# Substitutions in a minibinder against a DUF659 domain-containing protein

The target is a DUF659 domain-containing protein from asterids.

Target sequence: MFWTPCAAHCVNLMLQDLGDKLPKIKSALREGKAMVVHIYNHGRILSLMRKLTSGRELHRSCVTRFATAFYTLKSIWENRCHLQVLFVFEKWTKSEFAQKADGKKIARIVARQGFWDNVYFTCQVLAPLVDVIKLVDT

Starting binder sequence: MRKLSPFELFRLLFLFHLVYPLIREFIRKVLNDDDDDDDFEREWELLRELFKAFLDFVKEFKKGNNPEEAFEKFERFLERFEKKLNQ

Co-folded model of the target and the binder:
């Protein structure tokens, strides 16, 4: 038995286990994090994203809570159309970032339907469990 | 936000004991399954059903109107879920 955790901690362990062990969930979380990190570490890309999304931000995950990773994927899904446009937009494709390995990797992730399928299914499966966390915290 | 009593916390930890082994068994079966195309949507729907039932239980348990009935209903769901998982 674990140390005696609160109810929210128990549910977070369930989420962590799913994200660590189920390949499609693990892949969505890893690739979604990589995308957000890339955008937020490159100010010109971030400015372009903000222009396309009319100032909307992506949710940046916190290392200490798995539930924040869910909100990251949810924000990616909600802005999916603008994110897909971002990495084919002329200002991106002619930028120095599009020629680097990091930029090409992120562009390939965004272009792959399998990624978006994984993000969608991950959000659908985990949403009720995240709602349990909210209920036990309130 | 309502603080959980020691009794309420114990009941929730007991549910962790009931739900978590099923999550681990689901993970084990998914990792051992060679064909994830045909079964993918069915497997994910099963997991989504489990978590929705868990959410419904927590809602009813937190209300406190009839917690024993809520507990029994969830246990019956878990028995059916386990049978589906082992098909």
């Amino acid at each position: 038995m674990f140390w005696t955790p609160c109810a929210a901690h128990c549910v977070n362990l369930m989420l962590q286990d799913l994200g660590d062990k189920l390949p499609k969930i693990k892949s969505a979380l890893r690739e979604g994090k990589a995308m957000v990190v890339h955008i937020y570490n490159h100010g010109r890309i971030l400015s372009l994203m903000r222009k396309l999304t009319s100032g909307r931000e992506l949710h940046r995950s916190c290392v200490t809570r798995f539930a924040t990773a869910f909100y990251t994927l949810k924000s990616i899904w909600e802005n999916r159309c603008h994110l897909q446009v971002l990495f084919v937009f002329e200002k991106w494709t002619k930028s120095e970032f599009a020629q680097k390995a990091d930029g090409k990797k992120i562009a390939r992730i965004v272009a792959r339907q399998g990624f978006w399928d994984n993000v969608y299914f991950t959000c659908q499966v985990l949403a009720p469990l995240v709602d349990v966390i909210k209920l036990v915290d309130t | 936000m309502r603080k959980l009593s020691p009794f309420e916390l114990f009941r929730l930890l007991f549910l962790f004991h009931l739900v978590y082994p099923l999550i681990r068994e689901f993970i084990r079966k998914v990792l051992n399954d060679d064909d994830d195309d045909d079964d993918f949507e069915r497997e994910w729907e099963l997991l989504r059903e489990l978590f929705k039932a868990f959410l419904d239980f927590v809602k009813e348990f937190k209300k406190g109107n009839n917690p024993e009935e809520a507990f029994e209903k969830f246990e019956r769901f878990l028995e059916r879920f386990e049978k589906k998982l082992n098909q």

All structures and outcomes here are computed predictions, and none has been tested by experiment.

## Leu12 to Phe

The Leu12 to Phe form of the binder is predicted to grip the target more tightly than the starting design. Leu12, in the binder's first helix, only grazes target Ala7, whereas phenylalanine lies against target Trp3. The gain probably comes from pairing two aromatic side chains. This mutant becomes the parent, the design on which further substitutions are made.

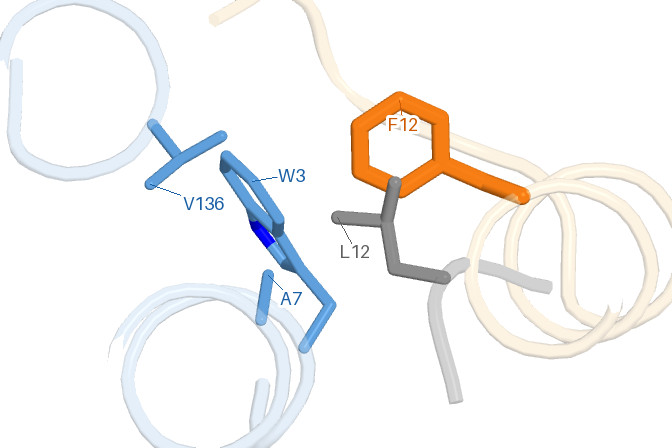
Leu12 to Phe near target Trp3, Ala7 and Val136, with the old side chain gray, the new one orange and target residues blue. Dashes in these pictures mark polar contacts in a single prediction; the discussion ignores those that don't recur across predictions.

## Phe16 to Ile, Phe40 to Leu and Lys52 to Arg

With these three substitutions, the binder is expected to bind about as tightly as the parent, which is retained. In helix 1, Phe16 meets target Ala7, Val11, Val132 and Val136, while isoleucine meets target Cys10 instead. In helix 2, Leu40 loses the ring's contacts with target Lys24 and Phe121, and Arg52 only brushes target Pro128. A new contact between binder Phe54 and target Val11 may offset some of these losses.

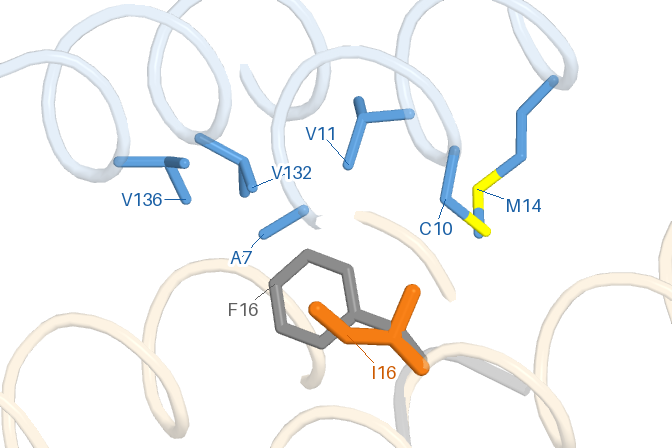
Phe16 to Ile among target Ala7, Cys10, Val11, Val132 and Val136.

## Phe16 to Asn, Tyr20 to Phe and Phe40 to Pro

Together, these substitutions push predicted binding downward, and the parent is kept. Asn16 hydrogen bonds to the backbone of target Ala7 but leaves the target's valines. Phe20 lacks the hydroxyl that bonded to target Asp17, Pro40 scarcely reaches target Lys24, and the binder shifts position. A polar group in a nonpolar patch, a lost hydrogen bond and a proline in a helix could each contribute.

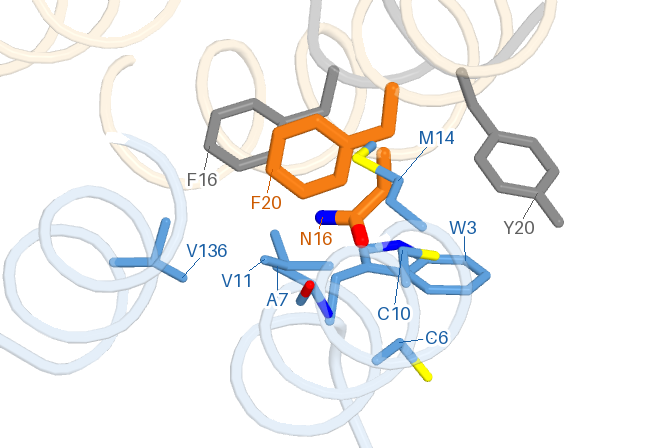
Tyr20 to Phe and Phe16 to Asn near target Ala7, Cys10, Val11 and Met14, with the parent laid onto the mutant's pose.

## Met1 to Ile, Leu9 to Trp and Arg48 to Gln

This mutant is modelled as holding the target about as firmly as the parent, and is not adopted. The binder's first residue, in a loop, moves from target Trp3 to Thr138, and Gln48 in helix 2 gives up target Val125 for a glancing contact with Gln124. Trp9 in helix 1 rests on target Trp3 as leucine did, so its larger ring finds no new partner.

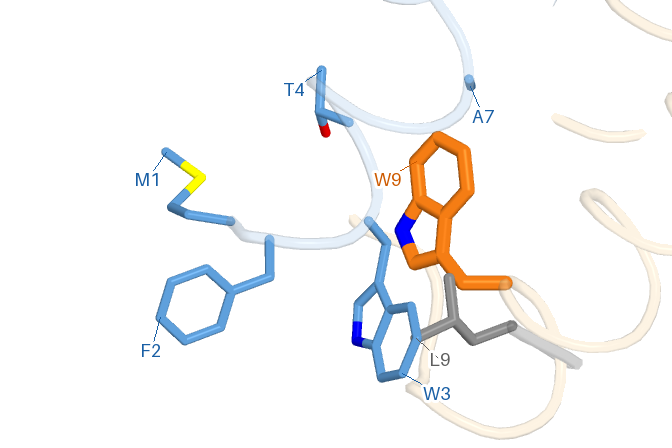
Leu9 to Trp beside target Met1, Phe2 and Trp3.

## Leu31 to Glu, Phe40 to Tyr and Trp44 to Ile

With these changes, the binder is expected to bind less tightly, so the parent stands. Glu31 in helix 1 loses the leucine's contact with target Pro23. In helix 2, Tyr40 keeps target Lys24 but loses Phe121, while Ile44 keeps target Phe121 but loses Val125. Thinner nonpolar packing is a likely cause, although it cannot be assigned to one substitution.

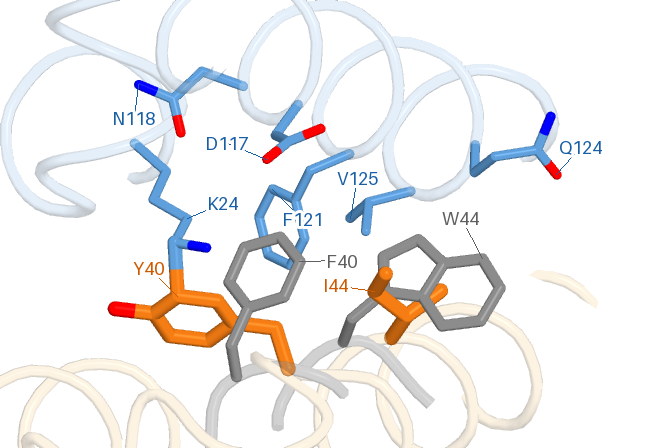
Trp44 to Ile and Phe40 to Tyr near target Lys24, Phe121 and Val125.

## Ala53 to Asn and Leu55 to Lys

This pair in helix 2 moves predicted binding upward, and both substitutions enter the parent. Leu55 lies against target Pro128, Asp131 and Val132. Lysine keeps the first two contacts and adds a salt bridge to the aspartate, its hydrocarbon stem and charged tip suiting this mixed surface. Position 53 has no stable target contact before or after, so Lys55 is the likelier contributor, though it is not tested alone.

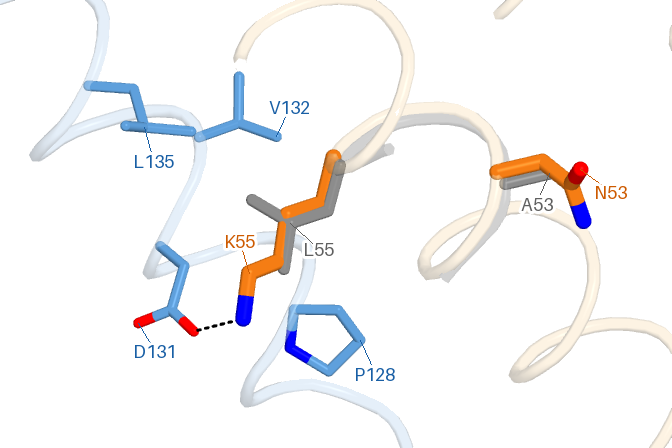
Leu55 to Lys and Ala53 to Asn, with target Pro128, Asp131 and Val132.

## Arg24 to Leu, Leu31 to Gln and Pro67 to Leu

The form carrying these substitutions is predicted to grip more tightly and becomes the parent. Leu24 in helix 1 gives up a salt bridge to target Asp17 but removes a positive charge near target Lys21. Gln31 leaves target Pro23, and position 67 in helix 3 makes no lasting target contact. Elsewhere, binder Tyr20 gains target Cys10 and binder Phe61 gains target Trp3. Reduced repulsion or a more regular third helix might explain the improvement.

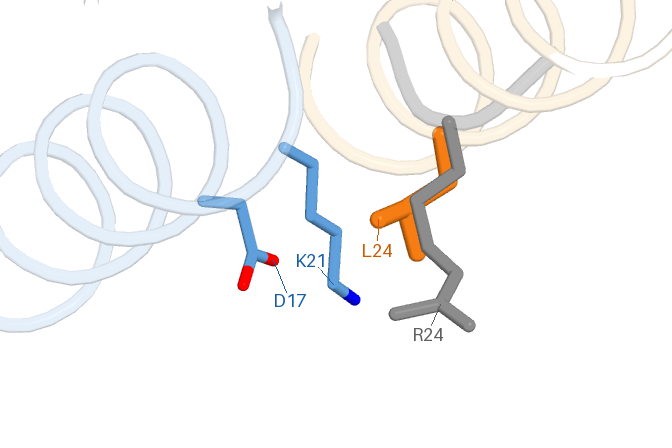
Arg24 to Leu beside target Asp17 and Lys21.

## Phe51 to Ile

With Phe51 to Ile, the binder is expected to bind far less tightly, and the parent is retained. From helix 2, the ring spans target Leu18, Val125, Pro128 and Leu129, bridging segments distant in sequence. Isoleucine reaches only Val125 and Pro128 of that group. The binder shifts, and its Phe16 loses target Ala7 and Val136, suggesting that the ring at 51 seats the whole interface.

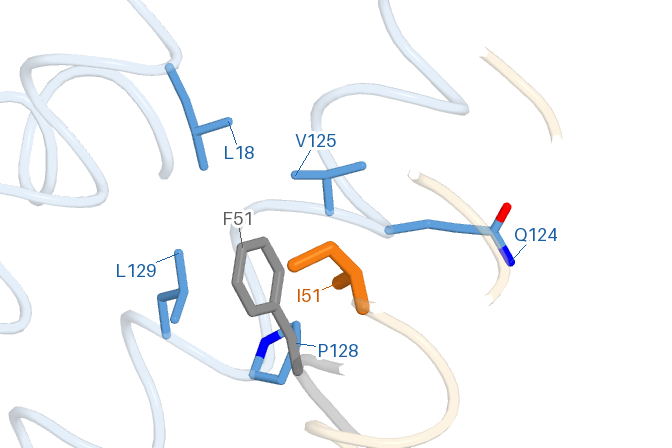
Phe51 to Ile among target Leu18, Val125, Pro128 and Leu129.

## Phe57 to Tyr

Phe57 to Tyr lowers predicted binding and is discarded. Neither side chain at this helix 2 position touches the target consistently, so the contacts do not explain the result. The added hydroxyl may disturb the binder's own packing.

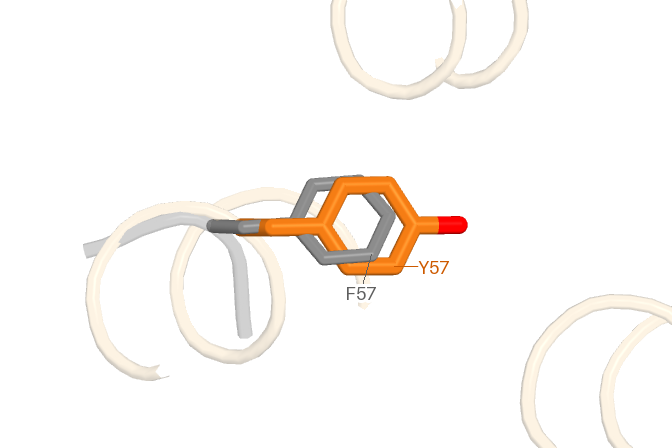
Phe57 to Tyr, with no target residue close enough to be drawn.

## Phe40 to Glu and Phe51 to Tyr

This double mutant has a far weaker computed grip than the parent and is set aside. Glu40 loses target Lys24 and Phe121. Tyr51 hydrogen bonds to the backbone of target Val125 but no longer reaches target Leu18. The binder moves, pairing its N-terminal backbone with the target's, while its Leu9 and Leu13 leave target Trp3. Given the isoleucine result, position 51 is the likelier cause, and its nonpolar site may accommodate a hydroxyl poorly.

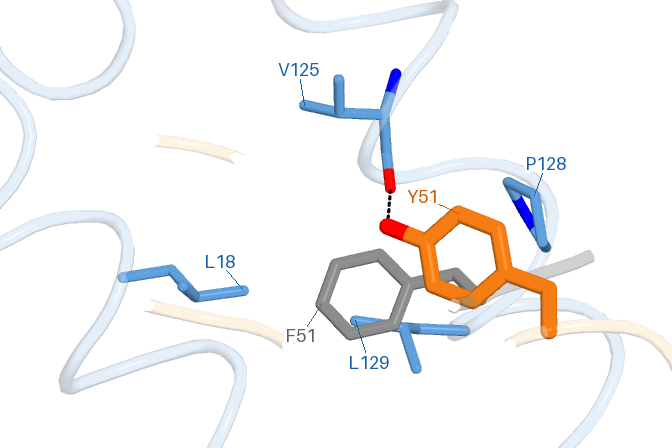
Phe51 to Tyr among target Leu18, Val125, Pro128 and Leu129.

## Tyr20 to Leu and Phe51 to Leu

With leucine at both positions, binding is expected to be far weaker, and the parent stays. In the parent, Tyr20 covers target Cys10, Leu13 and Met14 and hydrogen bonds to target Asp17, while Phe51 bridges the target's helices. The mutant cannot be placed reliably on the target, so its contacts are unknown. Losing a ring from each binding helix plausibly removes too much support.

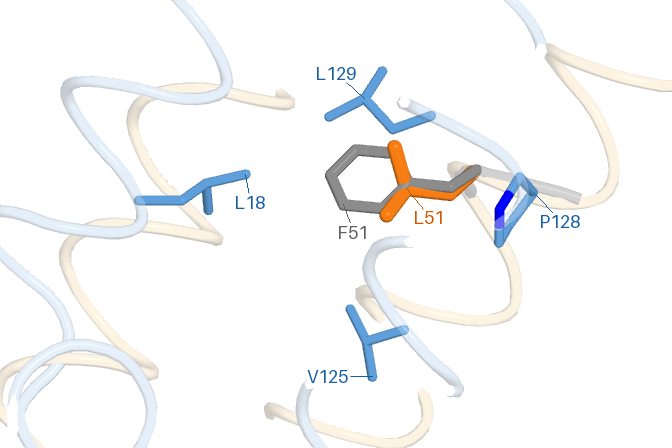
Phe51 to Leu near target Leu18, Val125, Pro128 and Leu129, with the mutant laid onto the parent's pose.

## Leu24 to Arg

Leu24 to Arg leaves predicted binding essentially where it was, so the parent keeps leucine. This reversal restores both the salt bridge to target Asp17 and the like charge near target Lys21, effects that may cancel. Binder Tyr20 also loses target Cys10. The earlier gain therefore seems to owe more to Gln31, Leu67 or both than to Leu24.

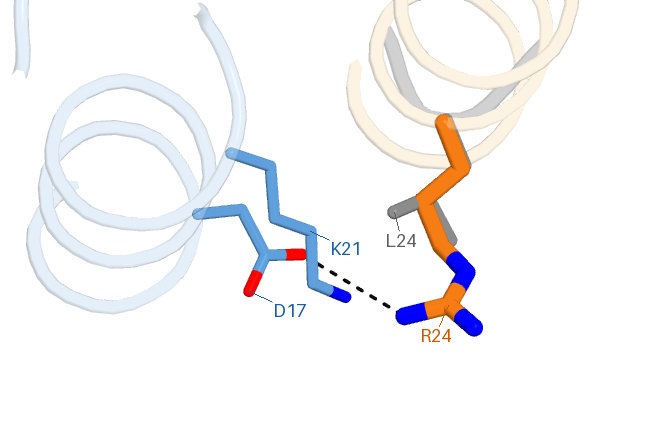
Leu24 to Arg beside target Asp17 and Lys21.

## Phe40 to Glu, Arg48 to His and Lys55 to Leu

This form is predicted to grip about as tightly as the parent and does not replace it. Leu55 trades the salt bridge with target Asp131 for contact with target Val132. Meanwhile, Glu40 forms a salt bridge with target Lys24, and His48 lies along target Gln124, Val125 and Pro128, bonding to the glutamine's backbone. Gains and losses may balance. That Glu40 is tolerated here further implicates Tyr51 in the earlier large drop.

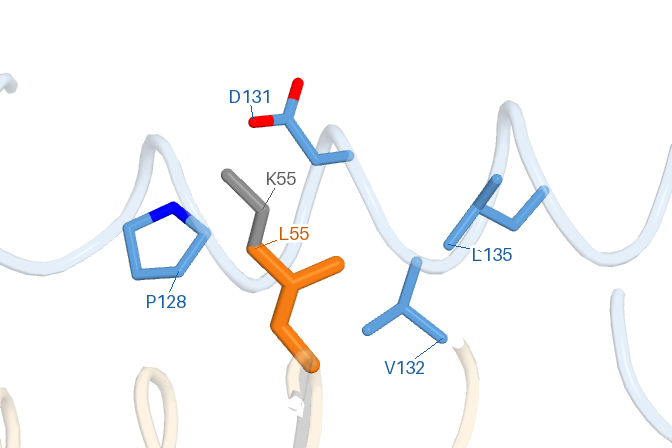
Lys55 to Leu near target Pro128, Asp131 and Val132.

## Tyr20 to Arg

With Tyr20 to Arg, the binder is expected to bind about as tightly, and tyrosine is retained. Arginine loses target Cys10 but still lies over target Leu13 and Met14, and a salt bridge replaces the hydrogen bond to target Asp17. Both side chains offer a nonpolar body with a polar end, which may be what this site requires.

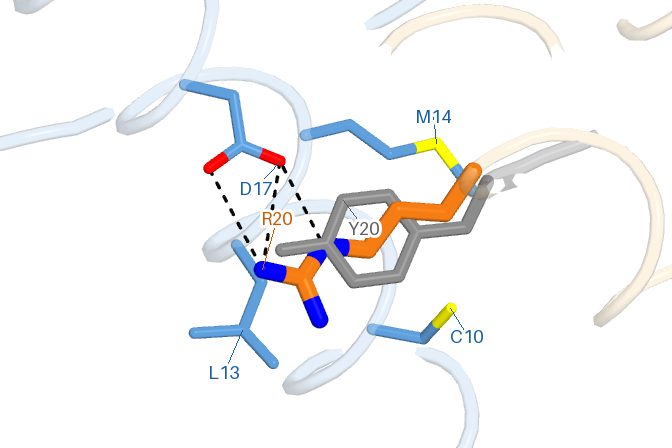
Tyr20 to Arg beside target Cys10, Leu13, Met14 and Asp17.

## Phe40 to Arg

Phe40 to Arg moves predicted binding neither up nor down, and the parent is unchanged. Arginine does not maintain the ring's contacts with target Lys24 and Phe121, although binder Trp44 picks up target Leu22. This single substitution suggests that the ring at 40 is dispensable.

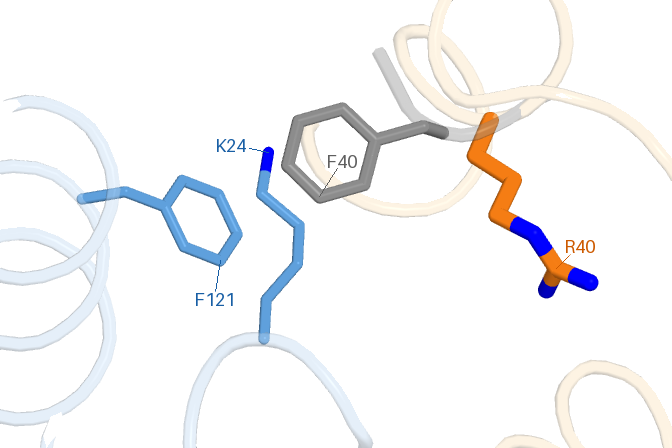
Phe40 to Arg near target Lys24 and Phe121.

## Lys62 to Arg

The Lys62 to Arg form holds the target about as well in the prediction, so lysine stays. From helix 2, both residues touch target Leu135 and hydrogen bond to its backbone, but only lysine also bonds to target Thr138. Those bonds to the end of the target chain appear to add little.

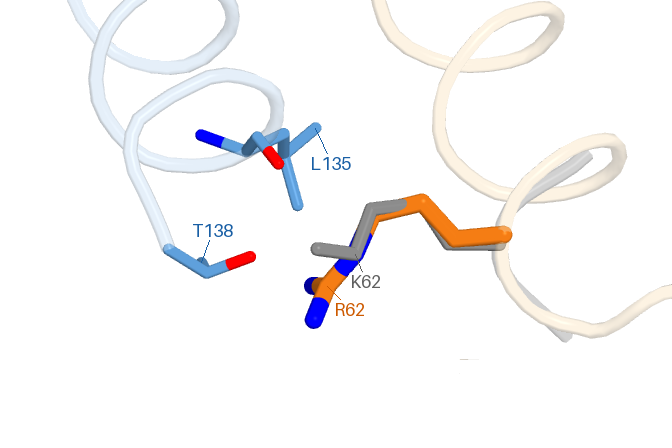
Lys62 to Arg beside target Leu135 and Thr138.

## Phe26 to Arg, Lys52 to Arg and Val58 to Ile

With these substitutions, expected binding is much like that of the parent, which is kept. Arg26 in helix 1 loses target Leu22, and Arg52 loses a faint contact with target Pro128. Ile58 in helix 2 keeps target Leu135 and adds Trp3. The binder shifts, drawing its Leu9 and Leu13 off target Trp3, but new contacts between the two chains' N-termini may compensate.

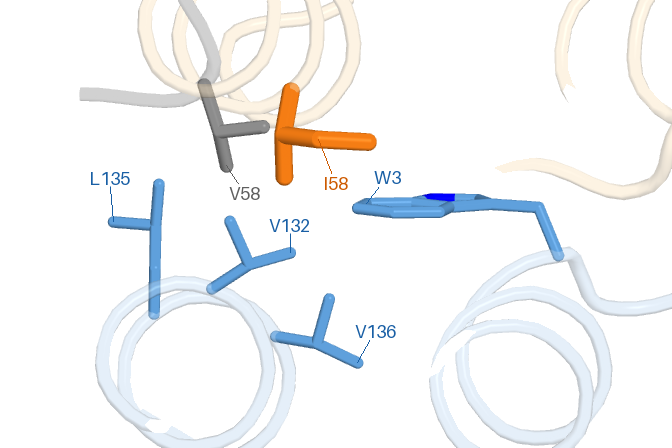
Val58 to Ile among target Trp3, Val132, Leu135 and Val136.

## Tyr20 to Leu and Phe54 to Glu

This pair drives predicted binding sharply downward and is not carried forward. No dependable bound arrangement emerges, so the explanation rests on the parent, where Phe54 in helix 2 covers target Met14, Leu129 and Val132. Glutamate would bring a charge into that nonpolar patch, and Leu20 could not hydrogen bond to target Asp17. Either or both may be responsible.

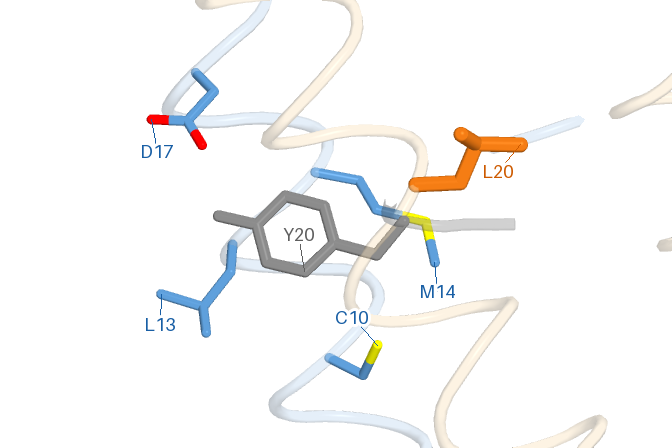
Tyr20 to Leu near target Cys10, Leu13, Met14 and Asp17, with the mutant laid onto the parent's pose.

## The final design and what the target favors

The best design is the last parent, which carries Leu12 to Phe, Arg24 to Leu, Leu31 to Gln, Ala53 to Asn, Leu55 to Lys and Pro67 to Leu. It is predicted to bind far better than the starting design, with a confidently modelled interface.

Final binder sequence: MRKLSPFELFRFLFLFHLVYPLILEFIRKVQNDDDDDDDFEREWELLRELFKNFKDFVKEFKKGNNLEEAFEKFERFLERFEKKLNQ

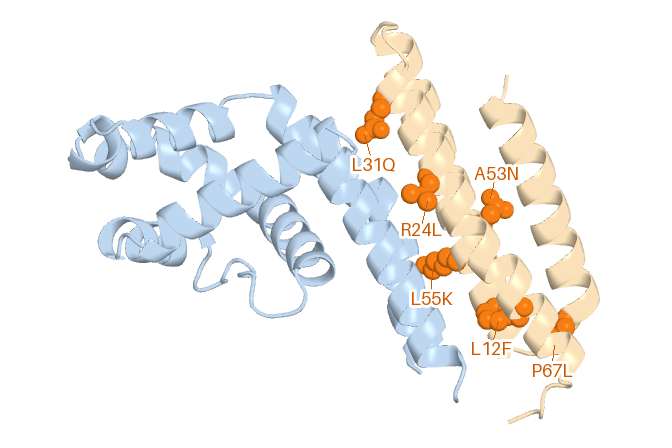
The final complex, with the target pale blue, the binder pale orange and side chains that differ from the start as orange spheres.

The predictions favor two binder helices that present a broad nonpolar face to the target. The clearest preference is for phenylalanine at 51, against target Leu18, Val125, Pro128 and Leu129. Phenylalanine is also favored at 12, beside target Trp3. Binder Phe16, Trp44 and Phe54 extend this face, although they are changed only in combination, and isoleucine is tolerated at 16 in one mutant.

Near the target's acidic residues, the predictions lean toward side chains that both pack and bond. Tyrosine or arginine serves at binder position 20, facing target Asp17. Lysine at 55 suits target Asp131, though leucine does as well alongside other changes. Binder position 40 accepts varied chemistry, 24 takes leucine or arginine, and 62 takes lysine or arginine.

The predictions argue against a smaller side chain at binder position 51, and probably against a hydroxyl there. Mutants with asparagine at 16, glutamate at 54 or a purely nonpolar residue at 20 also fare poorly, though each carries other substitutions. Tyrosine at 57 is best avoided too, even though that position has no steady contact with the target.